# Reading an Interface on Spt5, One Change at a Time

F34 of the target is a large aromatic side chain on an exposed strand, and a binder must cover it. The target is transcription elongation factor Spt5, or one domain of it, a protein that accompanies RNA polymerase as it transcribes. Everything below, structures and outcomes alike, is computed, and nothing has been measured.

Around F34 the site has three other parts: a helix offering L16, A20 and K24, a second helix offering I72, K76 and L79, and a loop at P81 and K82. The starting binder, a 72-residue minibinder, lays its strand 4 along the target strand from K31 to E37, pairing backbone to backbone. Its F49 and F51 pack on target F34, and its helix 1 covers I72 and L79.

Target sequence: MIYAIKTIIGRENVVLDSMAGKVKVQGLDVKAFFHPEEIRGYIFVEGELKDIETVIKEIPHARGIIRKEVSIGEIKRFLEPKKVDIEMNEGDIVEVIGGPFKGEKGKVKRYNDVKSEITIELIEVTVPIPVTVNARLVKIIEKK

Starting binder sequence: QKKKKKKKYFKFDLKIKTNGNEIRIPIFSPPDFPDFVYLKVFNLKKPLFTFFVSKKKKSKLFLLLLKNILNQ

Structure prediction before any mutation:
């Protein structure tokens, strides 16, 4: 069974290391810890819920367990590299297909492929305010 | 002089090159945790994820990782 543990953002690997030490000392039935870099503030732990609850007690920067079991299928997408069929370049015109800016069009200003985030400058606004969204929430509509 | 904290880490560095990708998996076997391995997975120097995995117990997470790497 797999559960997510909330952590302080940026402390995920520290929490992972601390919990691993506790599993060793106490002999808990925990099989794996997993931190995908694209997800901040969470780590995944495979094991028995009672043992996972024990391991997180008094661990600095750990904020609790999400008690809903995470299916293996939900985790599979985090193990796959995010690929776009076409590289997004500065100057490309995109449309936001989800989130609060859905339907807006923008010009690509930069793309962070590590975080899978794209910064766009909305075209149809008076003030050119950059907006950063997840790259999966946009589609290319015009290459420069 | 304080160089008495010598730790022996067993280290592998698995590389797989296909179609413009280079998957690297440095694997560490820390001496303080002999029943576990520590691994990081990279593609073209980009870090993807970190595992700390039991050697003795079957892990569905680790099997999923291996399937994804081997099947691309």
């Amino acid at each position: 069974m797999i559960y997510a543990i909330k952590t302080i953002i940026g402390r995920e690997n520290v929490v992972l290391d601390s919990m691993a030490g506790k599993v060793k000392v106490q002999g808990l039935d925990v099989k794996a810890f997993f931190h995908p870099e694209e997800i901040r503030g969470y780590i995944f732990v495979e094991g028995e819920l009672k043992d996972i609850e024990t391991v997180i007690k008094e661990i600095p920067h750990a904020r609790g367990i999400i008690r809903k079991e995470v299916s293996i299928g939900e985790i599979k997408r985090f193990l796959e590299p995010k690929k776009v069929d076409i590289e997004m370049n500065e100057g490309d015109i995109v449309e936001v297909i989800g989130g609060p800016f859905k339907g807006e069009k923008g010009k690509v200003k930069r793309y962070n492929d590590v975080k899978s985030e794209i910064t766009i400058e909305l075209i149809e606004v008076t003030v050119p305010i950059p907006v950063t969204v997840n790259a999966r929430l946009v589609k290319i509509i015009e290459k420069k | 002089q304080k160089k008495k904290k010598k730790k022996k880490y067993f280290k592998f560095d698995l590389k797989i090159k296909t179609n413009g990708n280079e998957i690297r998996i440095p694997i560490f076997s820390p001496p303080d945790f002999p029943d576990f391995v520590y691994l990081k997975v990279f593609n073209l120097k980009k870090p993807l994820f970190t595992f700390f995995v039991s050697k003795k117990k079957k892990s569905k997470l680790f099997l999923l990782l291996l399937k994804n790497i081997l099947n691309q």

Each candidate below is compared with the current lead, the best design up to that point.

## 1. Positions 21, 51 and 52

The binder's N21 hardly meets target K83. On strand 4, F51 packs on target F34 and L79, while F52 packs on L16, A20 and F33 and pairs with F33 through its backbone. The changes are N to I at position 21, F to L at position 51 and F to I at position 52. Are they likely to strengthen binding?

Yes, likely: the candidate is predicted to bind better and becomes the current lead. I52 keeps all of F52's contacts, L51 keeps F34 but not L79, and I21 finds no steady partner. Elsewhere, binder F36 now packs on target F33, and T50 on L16. Perhaps smaller greasy side chains simply fit here, but the three changes can't be separated.

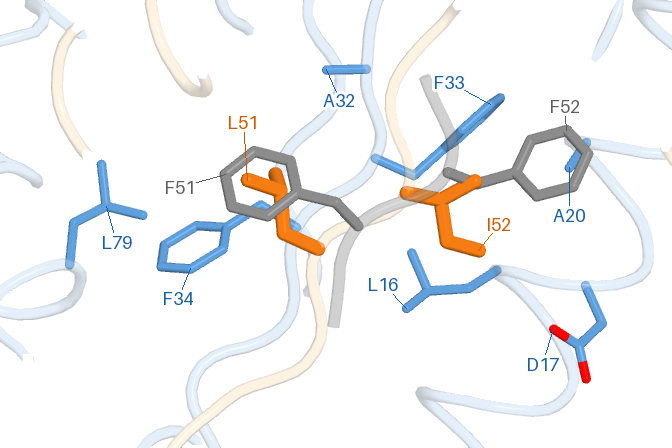
Close-up of F to L at position 51 and F to I at position 52, with the old side chains gray, the new ones orange and target residues such as L16, F33, F34 and L79 blue. The close-ups each come from a single predicted structure, whose polar contacts are dashed; the text follows the consensus of the predictions, so the two can differ.

## 2. Position 57

K57 sits in a binder loop. Its side chain hydrogen-bonds to the backbone of target L28, forms a salt bridge with D29 and packs on K31. Is this binder improved by K to Y at position 57?

It appears not; predicted binding hardly changes, and the current lead stays. Y57 keeps the hydrogen bond to L28 and the packing on K31, and loses only the salt bridge. That charge pair probably adds little.

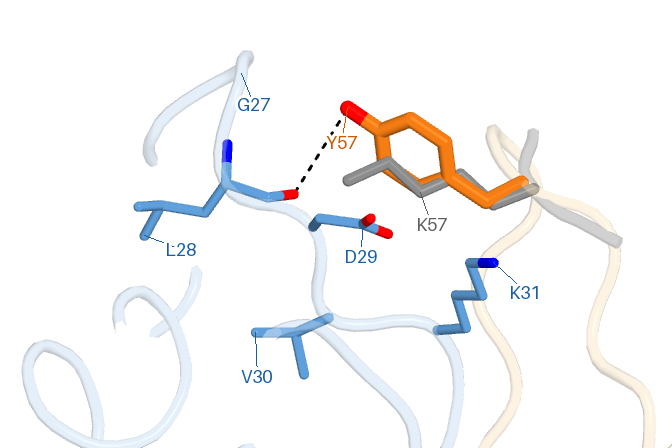
Close-up of K to Y at position 57, with target L28, D29 and K31 among the residues drawn.

## 3. Positions 20, 49 and 54

G20 touches nothing steadily. F49 packs on target F34, P36 and L79, and S54 pairs with K31 through its backbone and also packs on it. Are G to R at position 20, F to N at position 49 and S to W at position 54 expected to increase the binder's affinity for the target?

No; a large decrease is expected, and the lead is kept. The model can't place this candidate reliably, so its new contacts can't be read. A small polar N is a poor stand-in for an aromatic ring among greasy neighbors, which may be part of the trouble, though the changes came together.

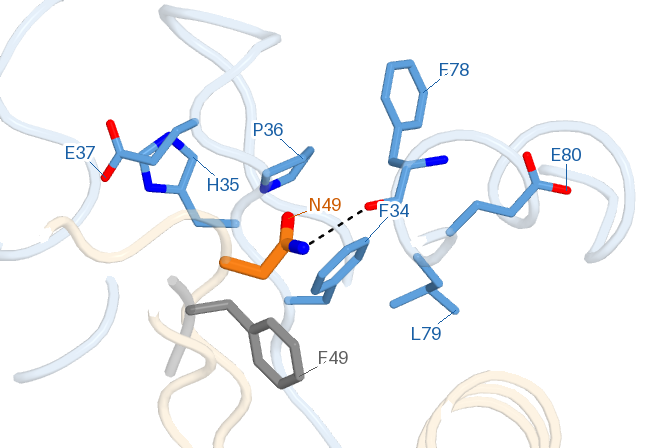
Close-up of F to N at position 49, with target F34, P36 and L79 among the residues drawn.

## 4. Position 18

T18, on the binder's strand 1, has no steady contact with the target. Say whether T to V at position 18 raises binding.

It does, by prediction, and V18 joins the current lead. The new side chain packs on target P81, and the side chain of binder N68 now hydrogen-bonds to the backbone of L79. This is a single change, so the gain belongs to it. The likely reason is that V, being greasier than T, suits the proline.

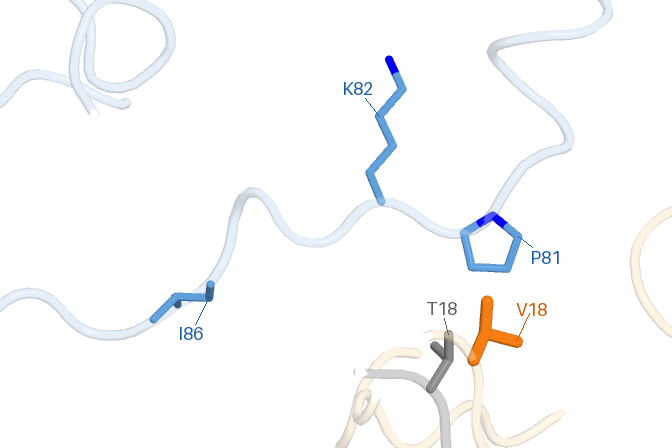
Close-up of T to V at position 18, with target P81, K82 and I86 drawn.

## 5. Position 49

F49 still packs on target F34, P36 and L79. May I ask you to tell me whether the variant with T at position 49 binds the target less or more avidly than the current lead?

Far less avidly, the model predicts, so F49 stays. T49 holds on to F34 and gains a side-chain hydrogen bond to the backbone of H35, but the packing on P36 and L79 is gone, as is N68's bond to L79. T is probably too small to fill the space the ring occupied, and the new hydrogen bond doesn't make up for it.

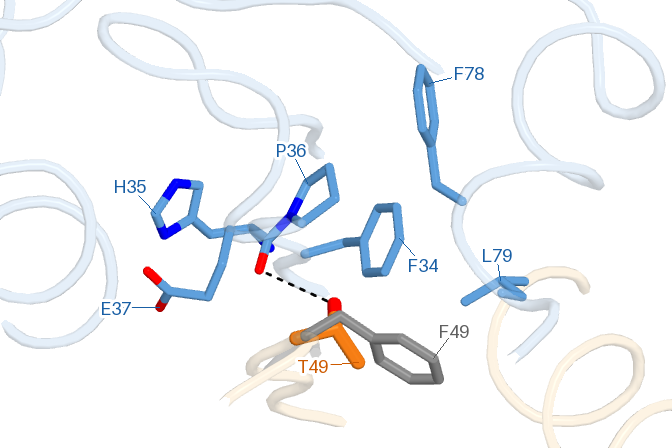
Close-up of F to T at position 49, with target F34, H35, P36 and L79 among the residues drawn.

## 6. Positions 19, 48, 49 and 51

N19 makes no steady contact. L48 pairs with target E37 through its backbone and packs on P81, F49 packs on F34, P36 and L79, and L51 packs on F34. Is the set N to Q at position 19, L to M at position 48, F to R at position 49 and L to I at position 51 likely to strengthen binding?

No, it probably weakens it, and by a wide margin; the lead is unchanged. No trustworthy placement emerges, so the new contacts stay unknown. A charged R among greasy target residues is a plausible cause, but the set doesn't isolate it.

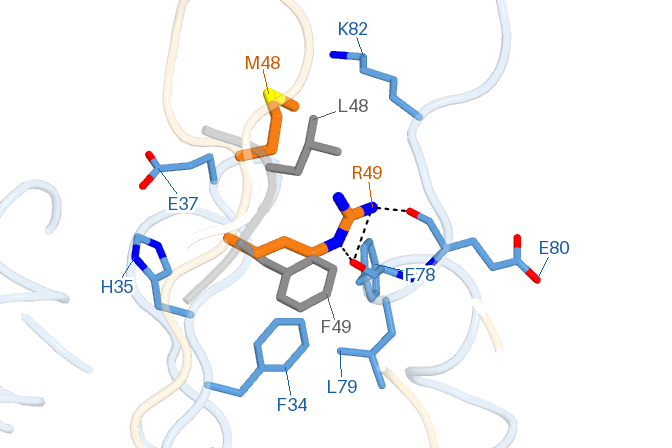
Close-up of L to M at position 48 and F to R at position 49, with target F34, E37 and L79 among the residues drawn.

## 7. Positions 49, 51, 59 and 60

F49 and L51 both pack on target F34. S59 hydrogen-bonds to E46 through its side chain, and K60 does so through its backbone. Is this binder improved by F to Y at position 49, L to Q at position 51, S to T at position 59 and K to G at position 60?

It appears not; predicted binding worsens greatly, and the lead stands. Again the pose is too uncertain to interpret. Polar Q51 may sit badly against the F34 ring, but any of the four changes could share the blame.

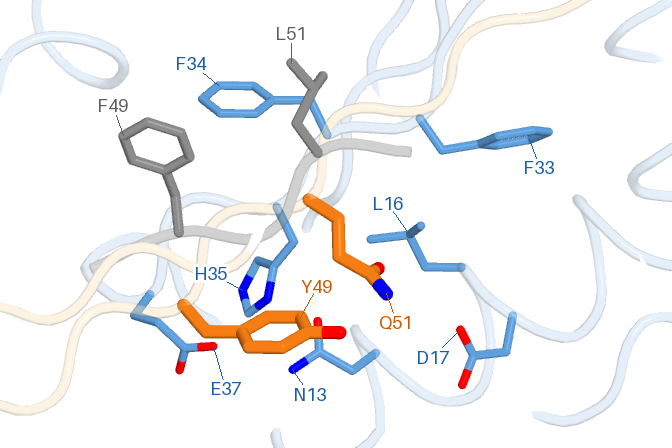
Close-up of F to Y at position 49 and L to Q at position 51, the variant laid onto the earlier design's pose, with target L16, F33 and F34 among the residues drawn.

## 8. Positions 38, 47 and 48

Y38 only grazes target D17. P47 packs on E37, and L48 pairs with E37 and packs on P81. Are Y to F at position 38, P to V at position 47 and L to R at position 48 expected to increase the binder's affinity for the target?

No; a decrease is expected, and the lead is retained. F38 and V47 repeat the old contacts. R48 keeps the pairing and P81, and adds a side-chain hydrogen bond to the backbone of E80, but it also lies close to K82. Two positive charges repel, which may offset the gain; the contacts don't settle which change costs most.

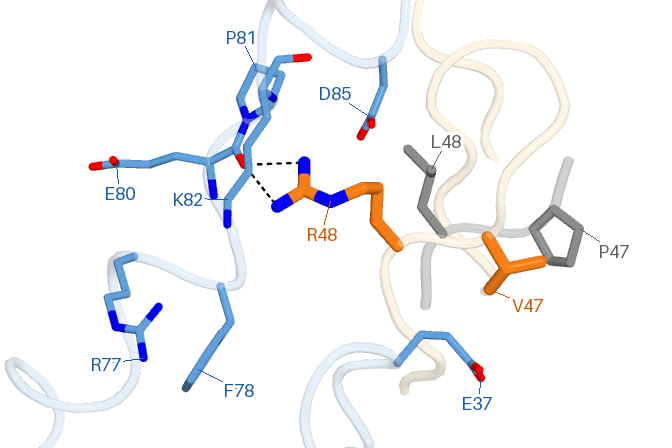
Close-up of P to V at position 47 and L to R at position 48, with target E37, P81 and K82 among the residues drawn.

## 9. Positions 54, 57 and 59

S54 pairs with target K31 and packs on it. K57 packs on D29 and K31 and forms a salt bridge with D29, and S59 hydrogen-bonds to E46. Say whether S to W at position 54, K to E at position 57 and S to P at position 59 raise binding.

They don't; they lower it, according to the prediction, and none is carried forward. W54 keeps the backbone pairing but packs on K24, E57 packs only on K31, and P59 packs on A32. The side chain of P can't replace the hydrogen bond S59 made to E46, which may account for some of the loss.

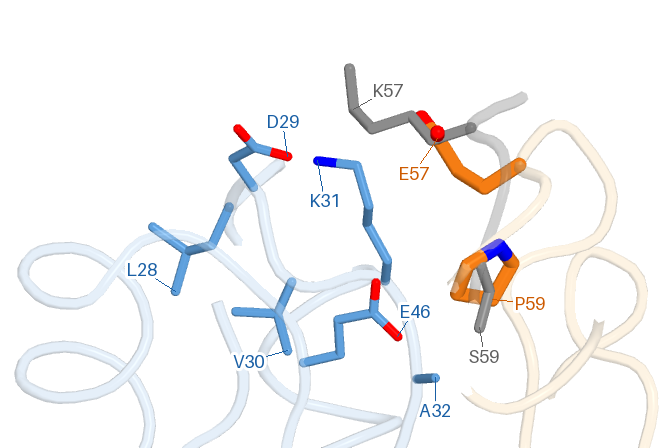
Close-up of K to E at position 57 and S to P at position 59, with target D29, K31, A32 and E46 among the residues drawn.

## 10. Positions 48, 50, 54 and 61

L48 pairs with target E37 and packs on P81, T50 pairs with H35, and S54 pairs with K31 and packs on it. On helix 1, L61 packs on I2 and I75, and its backbone hydrogen-bonds to E46. May I ask you to tell me whether the variant with L to R at position 48, T to R at position 50, S to D at position 54 and L to I at position 61 binds the target less or more avidly than the current lead?

Less avidly, by prediction, so the lead stays. Yet the backbone bonds all survive, R48 gains a salt bridge with E38, R50 gains one with D17, and I61 adds F34. Meanwhile binder F36 loses V23, and F49 loses P36. Lost greasy packing may outweigh the new charge pairs, though the contacts leave this open.

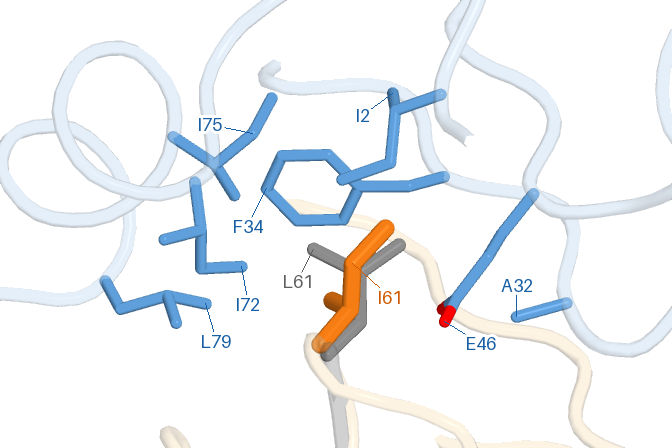
Close-up of L to I at position 61, with target I2, F34, E46 and I75 among the residues drawn.

## 11. Positions 23, 43, 52 and 68

I23 packs on target P81, and N43 touches nothing steadily. I52 packs on L16, A20 and F33 and pairs with F33, while N68's side chain hydrogen-bonds to the backbone of L79. Are I to Q at position 23, N to Q at position 43, I to E at position 52 and N to A at position 68 likely to strengthen binding?

No, together they probably weaken it severely, and the lead is kept. Q23 loses P81, and A68 loses its hydrogen bond. Q43 gains contacts with K82. E52 forms a salt bridge with K24 but gives up its greasy partners and sits near D17, whose like charge should repel it. That is a likely contributor, not a proven one.

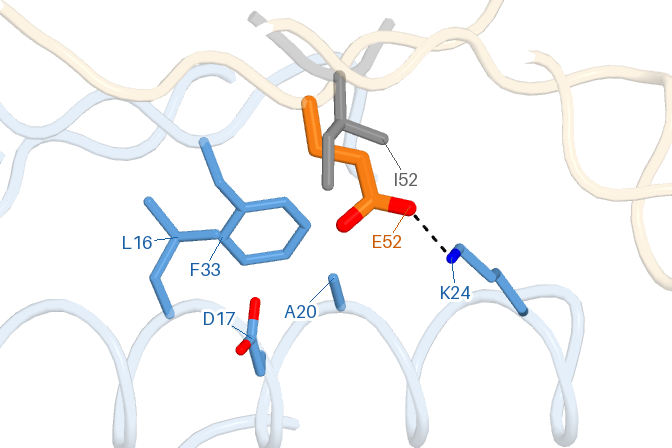
Close-up of I to E at position 52, with target L16, D17, A20, K24 and F33 drawn.

## 12. Positions 33, 47, 52 and 61

Binder F33 packs on target G21, P47 on E37, and I52 on L16, A20 and F33. L61 packs on I2 and I75 and bonds to E46 through its backbone. Is this binder improved by F to L at position 33, P to V at position 47, I to R at position 52 and L to I at position 61?

It appears not; predicted binding is far worse, and the lead holds. L33 merely grazes G21, V47 keeps E37, and I61 touches more residues than L61 did. R52 gains a salt bridge with D17 and still packs on L16 and F33, but loses A20. A charged side chain probably pays a price in this greasy spot, though three other changes accompany it.

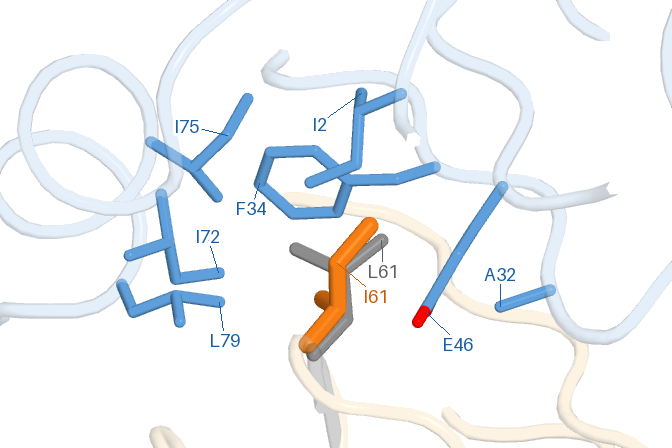
Close-up of L to I at position 61, with target I2, F34, E46 and L79 among the residues drawn.

## 13. Position 32

D32 lies in a binder loop, where its backbone hydrogen-bonds to target K24. Is D to N at position 32 expected to increase the binder's affinity for the target?

No; no real change is expected, and D32 stays in the lead. N32 has no steady contact, so the bond to K24 disappears without a predicted penalty. It probably contributes little.

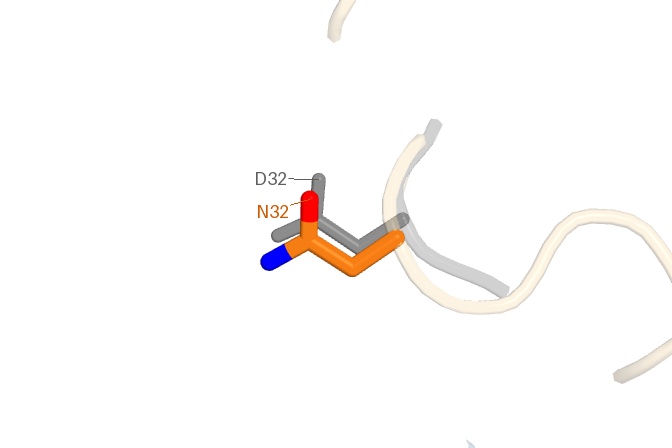
Close-up of D to N at position 32, where no target residue is close enough to be drawn.

## 14. Position 23

I23, on strand 2, packs on target P81. Say whether I to Q at position 23 raises binding.

It doesn't; the model predicts that it lowers it, and I23 remains. Q23 leaves P81 and only skims V84. With no other change present, the loss can be laid to this one. A polar side chain is presumably a weaker partner for proline than a greasy one.

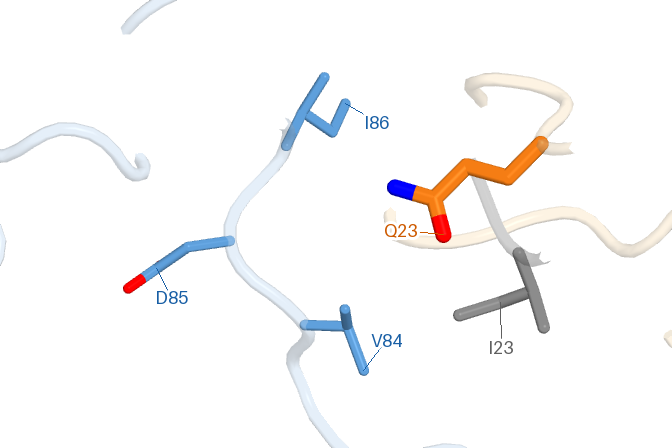
Close-up of I to Q at position 23, the old binder laid onto the new pose, with target V84, D85 and I86 drawn.

## 15. Position 57

K57 packs on target D29 and K31 and forms a salt bridge with D29. May I ask you to tell me whether the variant with H at position 57 binds the target less or more avidly than the current lead?

About equally avidly, by prediction, so the lead doesn't change. H57 keeps K31 and loses D29. As with Y at this position, losing the salt bridge seems to cost little, perhaps because the loop is tolerant here.

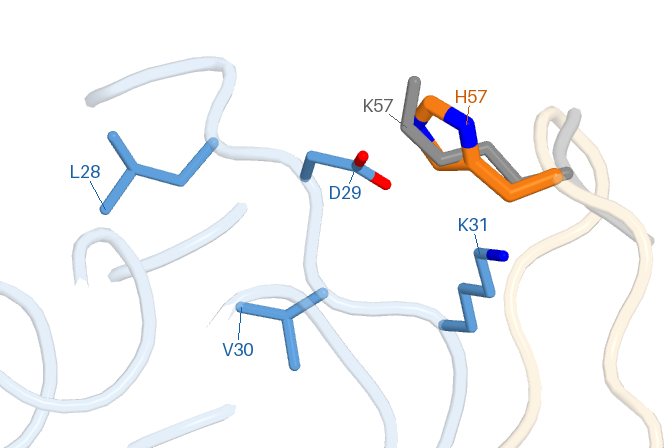
Close-up of K to H at position 57, with target L28, D29, V30 and K31 drawn.

## 16. Positions 23, 36, 37 and 54

I23 packs on target P81. Binder F36 packs on V23 and F33, V37 has no steady contact, and S54 pairs with K31 and packs on it. Are I to L at position 23, F to W at position 36, V to L at position 37 and S to D at position 54 likely to strengthen binding?

Yes, likely: predicted binding improves, and all four changes enter the current lead. L23 keeps P81, L37 still touches nothing steadily, and D54 keeps the backbone pairing. W36 holds V23 and F33 and adds K24, while Y38 now hydrogen-bonds to K24. The larger aromatic surface of W may help, but the credit can't be divided.

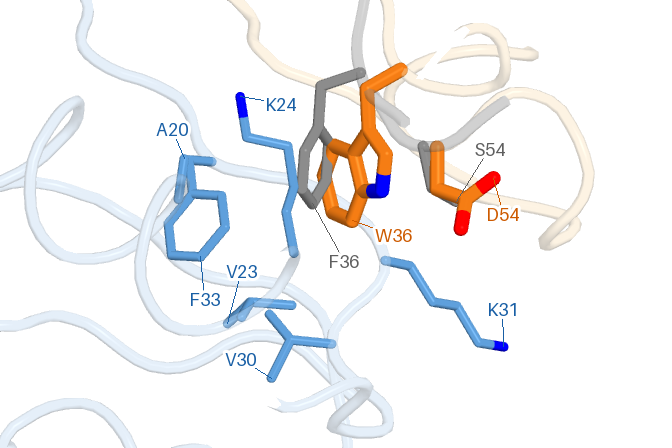
Close-up of F to W at position 36 and S to D at position 54, with target V23, K24, K31 and F33 among the residues drawn.

## 17. Position 48

In the current lead, L48 pairs with target E37 through its backbone and no longer packs steadily on P81. Is this binder improved by L to R at position 48?

It appears not; predicted binding is about the same, and L48 stays. R48 makes the same backbone pairing and nothing else steady. The side chain probably matters little here, since the contact that remains is the backbone's.

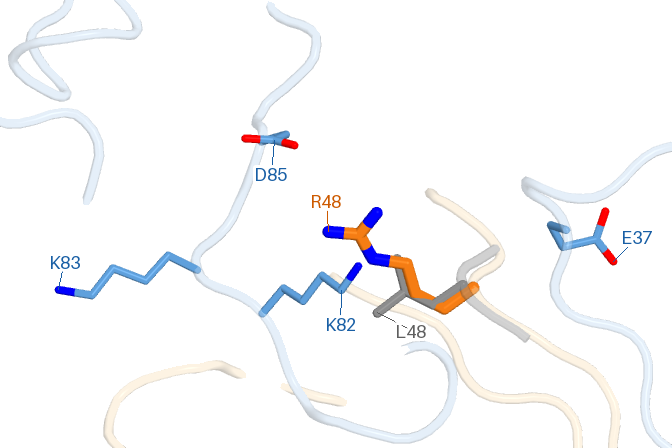
Close-up of L to R at position 48, the old binder laid onto the new pose, with target E37, K82, K83 and D85 drawn.

## 18. Positions 18, 36 and 59

V18 packs on target P81, W36 packs on V23, K24 and F33, and S59 hydrogen-bonds to E46. Are V to M at position 18, W to E at position 36 and S to H at position 59 expected to increase the binder's affinity for the target?

No; a large decrease is expected, and the lead survives. M18 keeps P81, and H59 trades E46 for K31. E36 gains a salt bridge with K24 but loses V23 and F33. One charge pair probably can't replace that aromatic packing, though the three changes are not separated.

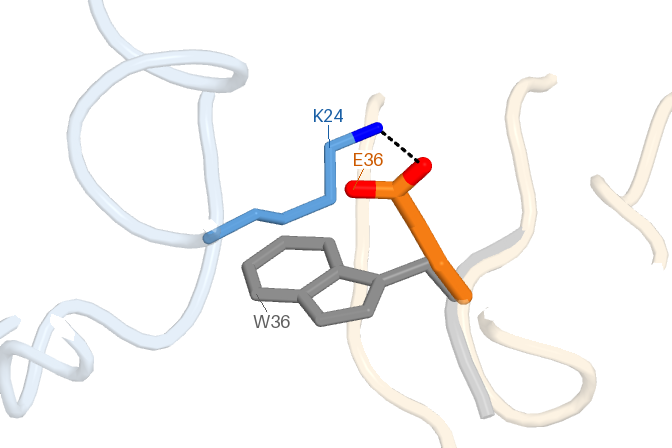
Close-up of W to E at position 36, the old binder laid onto the new pose, with target K24 drawn.

## 19. Positions 3, 48, 50 and 68

K3 makes no steady contact. L48 and T50 pair with target E37 and H35 through their backbones, and N68's side chain hydrogen-bonds to the backbone of L79. Say whether K to I at position 3, L to R at position 48, T to P at position 50 and N to T at position 68 raise binding.

They don't; predicted binding falls sharply, and the lead is unchanged. The pose is too unsure to show new contacts. P is generally a poor fit within paired strands, so P50 is a reasonable suspect, but not an isolated one.

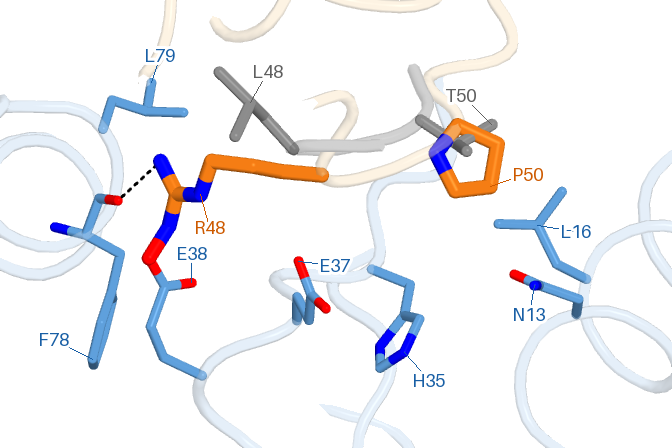
Close-up of L to R at position 48 and T to P at position 50, with target H35, E37 and L79 among the residues drawn.

## The design that stands

The best design overall is the candidate from section 16, predicted to bind far better than the starting binder, with a confidently modelled interface.

Final binder sequence: QKKKKKKKYFKFDLKIKVNGIELRIPIFSPPDFPDWLYLKVFNLKKPLFTLIVDKKKKSKLFLLLLKNILNQ

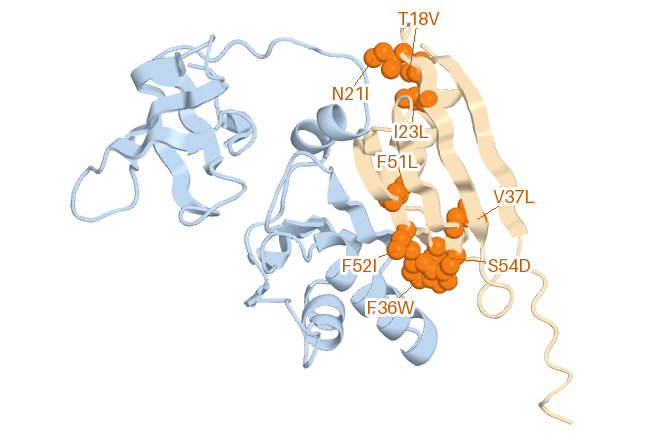
The whole final complex, with the target pale blue, the binder pale orange and the side chains that differ from the start shown as orange spheres.

## What this target wants from a binder

The predictions favor a strand laid along target residues K31 to E37, with greasy side chains filling the spaces around it. Position 49 gives the firmest lesson: it wants F, against target F34, P36 and L79. T alone is predicted to cost a great deal, and every set containing N, R or Y there also fares far worse.

Position 52 favors a greasy residue such as I against L16, A20 and F33; both sets that put a charge there do badly, though neither isolates it. Position 51 seems to suit L, on less direct evidence. Position 36 appears to favor a broad aromatic over V23, K24 and F33, again judged only from combined changes.

Near P81, modest greasy side chains serve best: V at 18 helps by itself, and Q at 23 hurts by itself, while I and L at 23 both keep the contact. At position 59, S is worth keeping for its hydrogen bond to E46, since no set that replaces it does well, although none tests it alone.

Other places look forgiving. Position 57 accepts Y or H, position 32 accepts N, and position 48 accepts R in the later lead. What to avoid, as far as the predictions go, is trading greasy packing for a polar or charged contact: a new hydrogen bond or salt bridge at the center of this site has not made up for the loss.